Our target is a DUF2528 family protein from Burkholderia, a family whose name marks it as a domain of unknown function. The chain shown may be one domain of the full protein.

Target sequence: MKKIYELTYADGYRMKVEIDHSIMTDEQLHEINSFWGGAASRAARDGVLNAVLMMFCTTFMDACIEFMDPVAAFDKGDIEGWPPISGTHGIRVVDFEPFDFEPENVDVREVM

The site we care about combines a helical face with nearby loops. The helices supply Gln28, Glu31, Ile32, Ser34, Phe35 and Lys76. The loops supply Met24, Gly77, Asp78, the stretch from Glu80 to Pro84, Thr88 and His89. So a binder meets greasy and aromatic surface, with acidic residues close by.

The binder is a nanobody, a single antibody domain that usually binds through three loops, CDR1, CDR2 and CDR3. We number it sequentially along the chain, not by an antibody scheme.

Starting binder sequence: EVQLVESGGGLVQAGGSLRLSCVASGIDVKKARLAWYRQPPGNERDWVATIFLSFTSYADSVKGRFTVSRDNAKNTLYLQMNSLEPEDTATYYCWDERNRIWGQGTLVTVSS

Structure prediction before any mutation:
């Protein structure tokens, strides 16, 4: 019943999420998807599981920018529209790439 | 303006039951992440239960005895408390996690 999904944003960002389908049911996936507008078209286009996971990945990436501990931000209720993601409700972040928006990571070059 | 108004507190004998209500205005209980907290006399507020969509979570001390629920038509959050013990004596508060708003509290006294 537990399955691990690798989520990749474009070429760069990767994370892994475990879904326990005995706990995170289709009904609950639809509840999460329906929290936001456009739910029917997302589910028709991608399926409800993929629609939720695709939105989760981008939401988690935004949380990594905004919060020191993005997992804790979800679990404390600082992220609208999502249950805790530590596994109690059938969604658990297994692994994620940290990223760092610091000036020393910027390369500068002159162009013609 | 968000307001939360608790009611249903009172004096009850150990082993008894009581149902607390929290009527909300300014938010939609259907989509809110709401919690019950309690403050025993002379102590800090302790988390009791949280509800978001169909996801519920409980403190270990109340699991199996307390049930959080809501009535979306009445925009009301409930806490059903069964098998009450003297240590359940506290002022019970409704909490809106996103807006960081408390209710006024309702006192529950459990006599032995």
């Amino acid at each position: 019943m537990k399955k691990i999904y690798e989520l990749t944003y474009a070429d760069g960002y990767r994370m892994k999420v475990e879904i326990d389908h005995s706990i995170m049911t289709d009904e609950q996936l639809h509840e999460i998807n329906s929290f936001w507008g456009g739910a029917a078209s997302r589910a028709a286009r991608d399926g409800v599981l993929n629609a939720v996971l695709m939105m989760f990945c981008t939401t988690f990436m935004d949380a990594c920018i905004e919060f020191m501990d993005p997992v804790a931000a979800f679990d404390k209720g600082d992220i609208e529209g999502w249950p805790p993601i530590s596994g109690t409700h059938g969604i658990r972040v297994v692994d994620f790439e940290p990223f760092d928006f610091e000036p020393e990571n910027v390369d500068v070059r002159e162009v013609m | 303006e968000v307001q939360l108004v608790e009611s249903g507190g009172g004096l009850v004998q150990a082993g008894g039951s009581l149902r607390l209500s929290c009527v909300a205005s300014g938010i939609d209980v259907k989509k809110a992440r709401l919690a019950w907290y309690r403050q025993p006399p002379g102590n800090e507020r302790d988390w009791v239960a949280t509800i978001f969509l169909s996801f519920t979570s409980y403190a270990d001390s109340v699991k199996g005895r307390f049930t959080v629920s809501r009535d979306n038509a009445k925009n009301t959050l409930y806490l059903q408390m069964n098998s009450l013990e003297p240590e359940d004596t506290a002022t019970y508060y409704c909490w809106d996690e996103r807006n960081r708003i408390w209710g006024q509290g309702t006192l529950v006294t459990v006599s032995s």

Structures and outcomes here are all computed, not measured, and only experiments could confirm them. For this starting binder, the modelling gives no placement on the target that we can trust. Each round tests a change against the parent sequence, meaning the best design so far.

**Round 1: L53F**

We begin in CDR2 of the binder, with L53F. The calculation disfavors this change, and the parent sequence stays as it is. Leucine and phenylalanine are both greasy, but phenylalanine is bulkier and aromatic. Neither version has a trustworthy modelled position, so we have no contacts to explain the result.

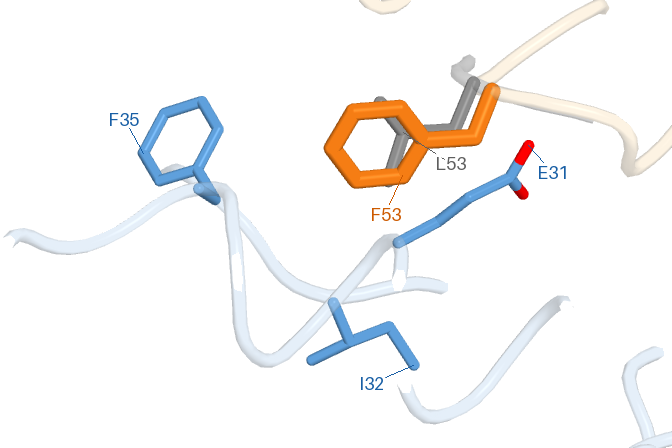
Close-up of L53F in the binder, old side chain gray and new one orange, with target residues Glu31, Ile32 and Phe35 in blue. These views use one predicted model apiece and draw its polar contacts as dashes; the text goes by what most predictions agree on, which may be fewer bonds.

**Round 2: R100Y**

Now CDR3, where R100Y replaces a positively charged side chain with an aromatic one. It is predicted to be deleterious, so Arg100 remains. Again there is no reliable placement before or after, and the cause stays open.

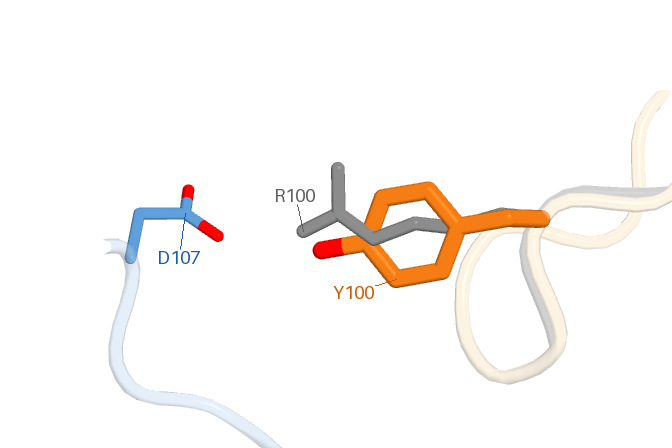
Close-up of R100Y, with the old binder laid onto the new pose and target residue Asp107 drawn.

**Round 3: K31W**

In CDR1, K31W exchanges a charged lysine for a large aromatic tryptophan. The modelled interface improves, and Trp31 joins the parent sequence. Lys31 had no dependable position to describe. Trp31 does: it rests against the target's Ser34 and Phe35. A plausible reason is that a broad aromatic side chain suits the aromatic surface of Phe35.

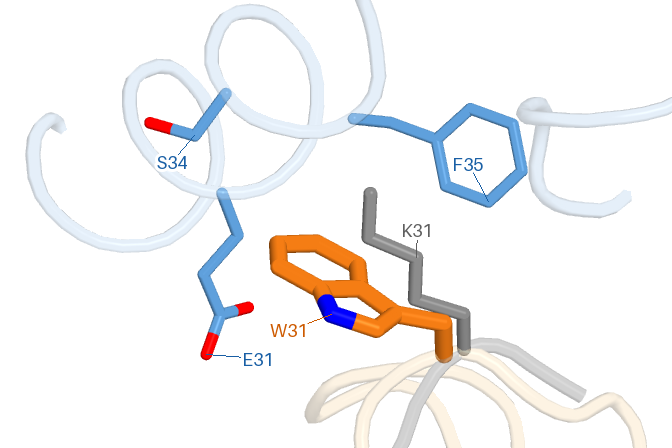
Close-up of K31W, with target residues Glu31, Ser34 and Phe35.

**Round 4: F52A and S54Q**

Two CDR2 changes arrive together, F52A and S54Q. The pair is strongly disfavored by the calculation, and neither is kept. In the parent sequence, Phe52 lies against the target's Phe35, Gly81 and Trp82. Ser54 hydrogen-bonds to Gln28 and Glu31, and its backbone makes another hydrogen bond to Glu31. With both changes, the trusted placement disappears. Losing the large aromatic at 52 probably hurts, but this round cannot divide the blame.

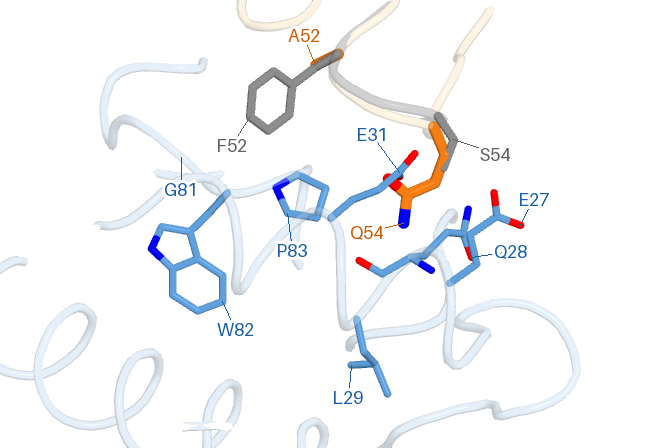
Close-up of F52A and S54Q, with the variant laid onto the earlier design's pose and target residues Glu27, Gln28, Leu29, Glu31, Gly81, Trp82 and Pro83.

**Round 5: W31M**

Back to CDR1, with W31M. This one is predicted to be highly deleterious, so Trp31 stays. The parent's tryptophan covers Ser34 and Phe35 of the target; with methionine, no reliable pose remains. Methionine is also greasy, but it is smaller and not aromatic, which may be why it cannot stand in here.

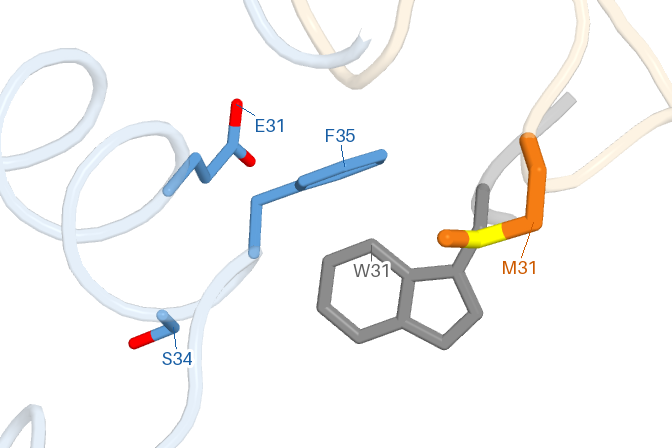
Close-up of W31M, with target residues Glu31, Ser34 and Phe35.

**Round 6: T56P**

In CDR2, T56P puts a proline where a small polar threonine was. The calculation favors it, and Pro56 is carried forward. Thr56 only grazes the target's His89, whereas the backbone of Pro56 hydrogen-bonds to it. Next door, Ser57 loses its own hydrogen bond to His89, and in CDR3 the binder's Glu97 now sits near the target's Asp78, two negative charges close together. Gains and losses are mixed, so these contacts do not fully account for the improvement.

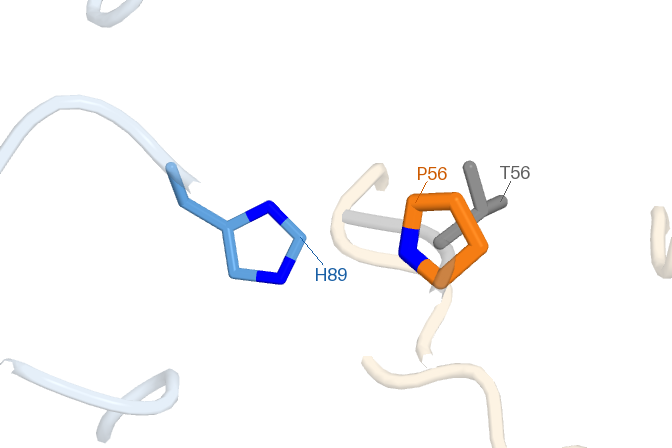
Close-up of T56P, with target residue His89.

**Round 7: S57D and R98K**

This round pairs S57D in CDR2 with R98K in CDR3. The modelled interface improves, and both changes enter the parent sequence. Ser57 had only slight contact with the target's Pro84 and His89; Asp57 hydrogen-bonds to His89 and lies against it. At 98, arginine's salt bridge with the target's Glu80 is preserved by lysine, which also rests on that residue. The backbone hydrogen bond from Pro56 to His89 is lost. Asp57's firmer hold on His89 may help, but the two changes were never separated.

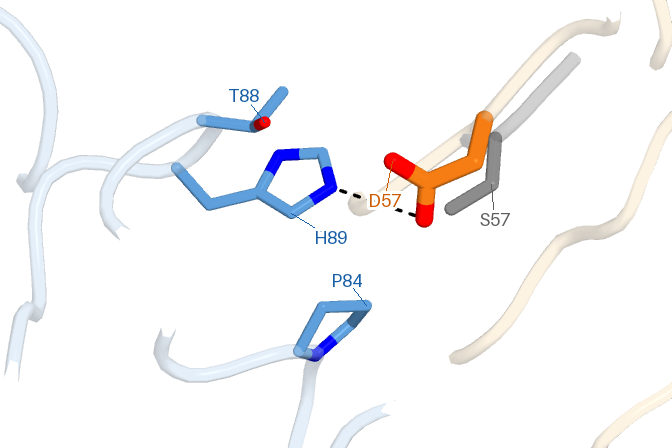
Close-up of S57D, with target residues Pro84, Thr88 and His89.

**Round 8: F55H**

Still in CDR2, F55H trades phenylalanine for a smaller, more polar ring. The modelled interface deteriorates badly, and Phe55 is retained. That phenylalanine touches a wide patch of the target: Met24, Gln28, Ile32, Pro83 and His89. With histidine, the confident placement is gone. The likely reason is that this largely greasy patch prefers a greasy side chain.

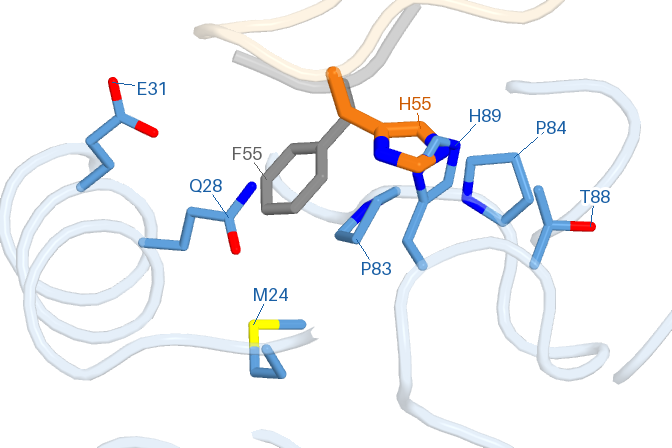
Close-up of F55H, with the variant laid onto the earlier design's pose and target residues Met24, Gln28, Glu31, Pro83, Pro84, Thr88 and His89.

**Round 9: S54Y**

What about S54Y, a far larger side chain in the middle of CDR2? It is strongly disfavored by the calculation, so Ser54 stays. Serine's hydrogen bonds to Gln28 and Glu31, and its backbone bond to Glu31, have no trusted counterpart in the tyrosine version. Tyrosine can hydrogen-bond too, so its bulk is the likelier problem.

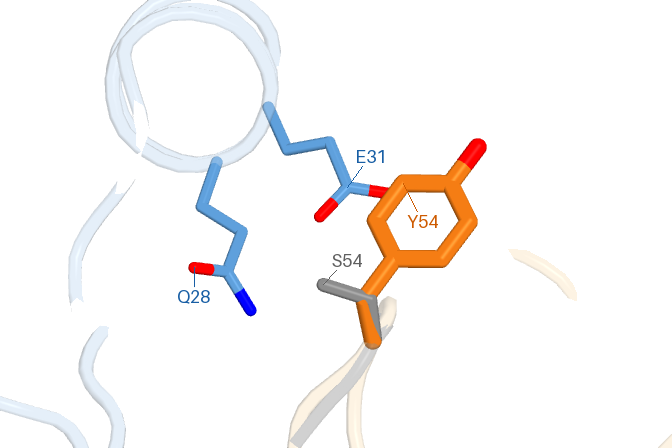
Close-up of S54Y, with the variant laid onto the earlier design's pose and target residues Gln28 and Glu31.

**Round 10: F52V**

F52V tests position 52 by itself, keeping a greasy side chain but making it smaller and non-aromatic. It is predicted to be severely deleterious, and the parent keeps Phe52. Phenylalanine's contacts with Phe35, Gly81 and Trp82 shrink to a light touch on Trp82. Ser54 also loses its hydrogen bond to Gln28. The close approach of Glu97 to Asp78 disappears as well, yet that brings no rescue. Valine is probably too small to cover this aromatic surface.

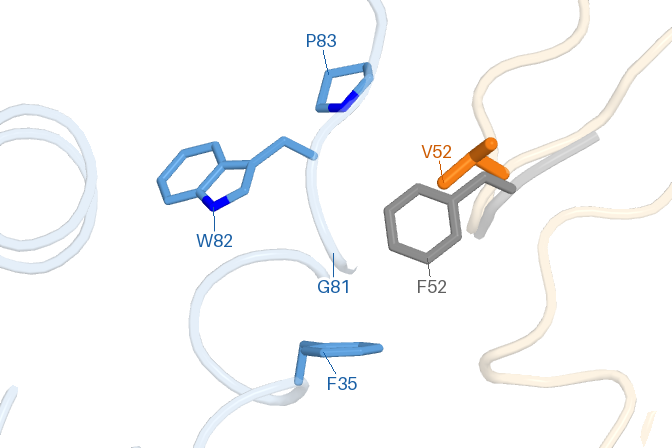
Close-up of F52V, with target residues Phe35, Gly81, Trp82 and Pro83.

**Round 11: F55S**

F55S replaces the phenylalanine with a small polar serine. The calculation rejects it by a wide margin, and Phe55 remains. The contacts with Met24, Gln28, Ile32, Pro83 and His89 are no longer seen in any reliable pose. Serine offers little greasy surface, a likely reason for the drop.

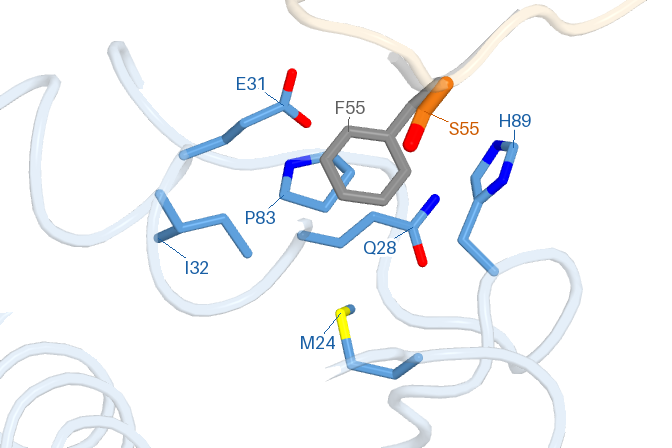
Close-up of F55S, with the variant laid onto the earlier design's pose and target residues Met24, Gln28, Glu31, Ile32, Pro83 and His89.

**Round 12: S54D**

At 54 again, S54D brings in a somewhat larger side chain with a negative charge. The modelled interface deteriorates sharply, and serine is kept. Its hydrogen bonds to Gln28 and Glu31 give way to a model without a dependable placement. Here the added charge, facing the acidic Glu31, may compound the cost of the added size.

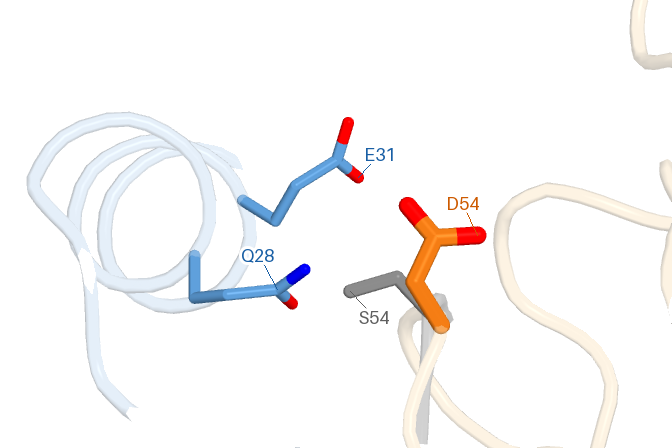
Close-up of S54D, with target residues Gln28 and Glu31.

**Round 13: R33A and L53V**

Two loops change at once: R33A in CDR1 and L53V in CDR2. Together they are predicted to be strongly deleterious, and both are dropped. In the parent sequence, Arg33 lies over the target's Gly77, while Leu53 sits against Glu31 and Ile32. Neither contact survives in a trustworthy model. Both replacements are smaller, so lost surface may matter, but we cannot tell which change does the damage.

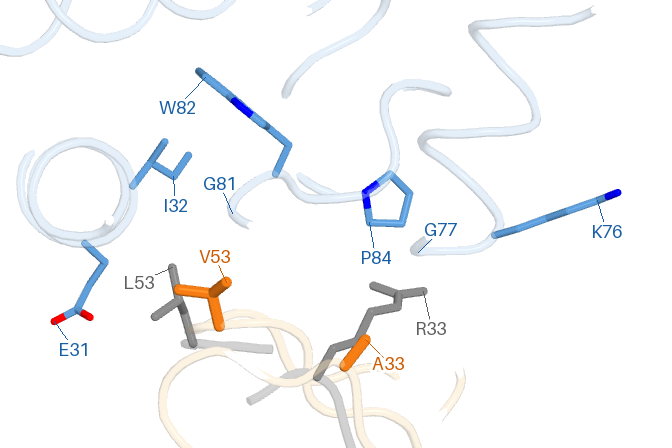
Close-up of R33A and L53V, with target residues Glu31, Ile32, Lys76, Gly77, Gly81, Trp82 and Pro84.

**Round 14: W31R**

W31R puts a long, positively charged side chain in the tryptophan's place. It is predicted to be neutral, and with no clear gain the parent keeps Trp31. Tryptophan touches Ser34 and Phe35. Arginine still lies against Phe35 and adds a hydrogen bond to that residue's backbone, but its contact with Ser34 is gone. The new bond may offset the lost aromatic contact.

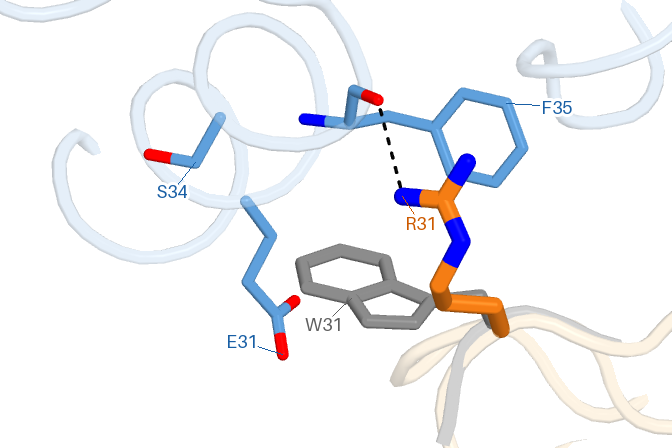
Close-up of W31R, with target residues Glu31, Ser34 and Phe35.

**Round 15: L53V and F55W**

Here L53V returns, now alongside F55W. The calculation disfavors the pair heavily, and neither goes forward. Leu53's contacts with Glu31 and Ile32, and Phe55's broad patch from Met24 to His89, both lack a reliable replacement. Tryptophan is greasy and aromatic but larger than phenylalanine, so it may not fit. Valine could equally be responsible.

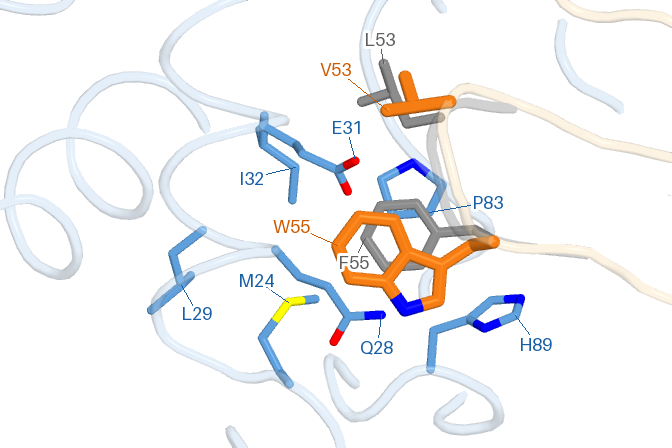
Close-up of L53V and F55W, with the variant laid onto the earlier design's pose and target residues Met24, Gln28, Leu29, Glu31, Ile32, Pro83 and His89.

**Round 16: S54T**

S54T is a gentle change, since threonine keeps the hydroxyl and adds one carbon. Even so, it is predicted to be highly deleterious, and Ser54 stays. The hydrogen bonds to Gln28 and Glu31 fade to marginal contact with the same two residues. Even this small increase in size seems to be more than the position accepts.

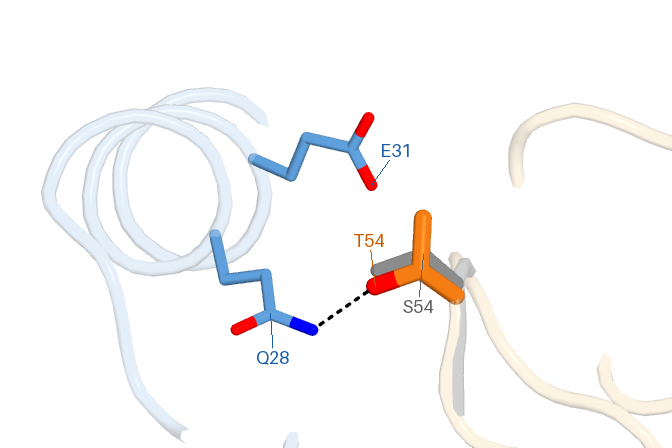
Close-up of S54T, with target residues Gln28 and Glu31.

**Where we end up**

The best design is the parent sequence left after round 7, carrying K31W, T56P, S57D and R98K. It is predicted to be far better than the starting binder, with a confidently modelled interface.

Final binder sequence: EVQLVESGGGLVQAGGSLRLSCVASGIDVKWARLAWYRQPPGNERDWVATIFLSFPDYADSVKGRFTVSRDNAKNTLYLQMNSLEPEDTATYYCWDEKNRIWGQGTLVTVSS

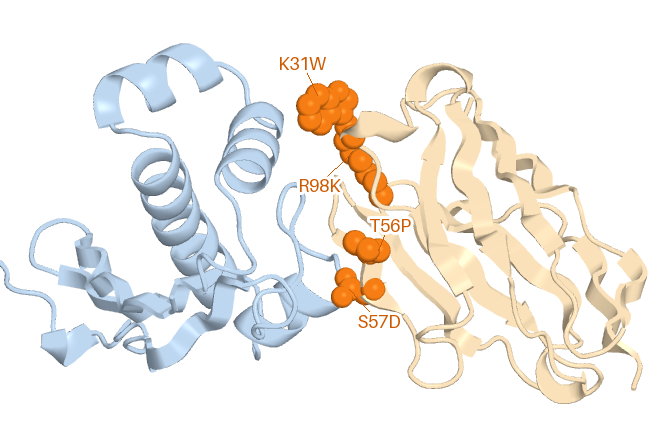
The whole final complex, target pale blue and binder pale orange, with the side chains that differ from the start as orange spheres.

**What this target wants from a binder**

The predictions favor a CDR2 that carries most of the interface. Position 52 wants a large aromatic over Phe35, Gly81 and Trp82; valine alone is too little. Position 55 wants phenylalanine against Met24, Ile32, Pro83 and their neighbors. Histidine and serine fail there, and tryptophan failed only in company with L53V, so it remains in doubt.

Position 54 wants serine, small enough to hydrogen-bond with Gln28 and Glu31. Tyrosine, aspartate and threonine all fail there singly. Leucine at 53 looks worth keeping, though valine was never tried there alone.

In CDR1, position 31 wants a side chain that can cover Phe35: tryptophan or arginine, but not methionine. Arg33 touches Gly77, but its own value is untested.

Around the edge, proline at 56 is favored, and aspartate at 57 reaches His89. A positive charge at 98 pairs with the acidic Glu80, though whether lysine beats arginine is unresolved. Glu97 near Asp78 looks like a charge clash, but no round changes it directly.

Above all, avoid shrinking the aromatics at 52 and 55 or enlarging the serine between them.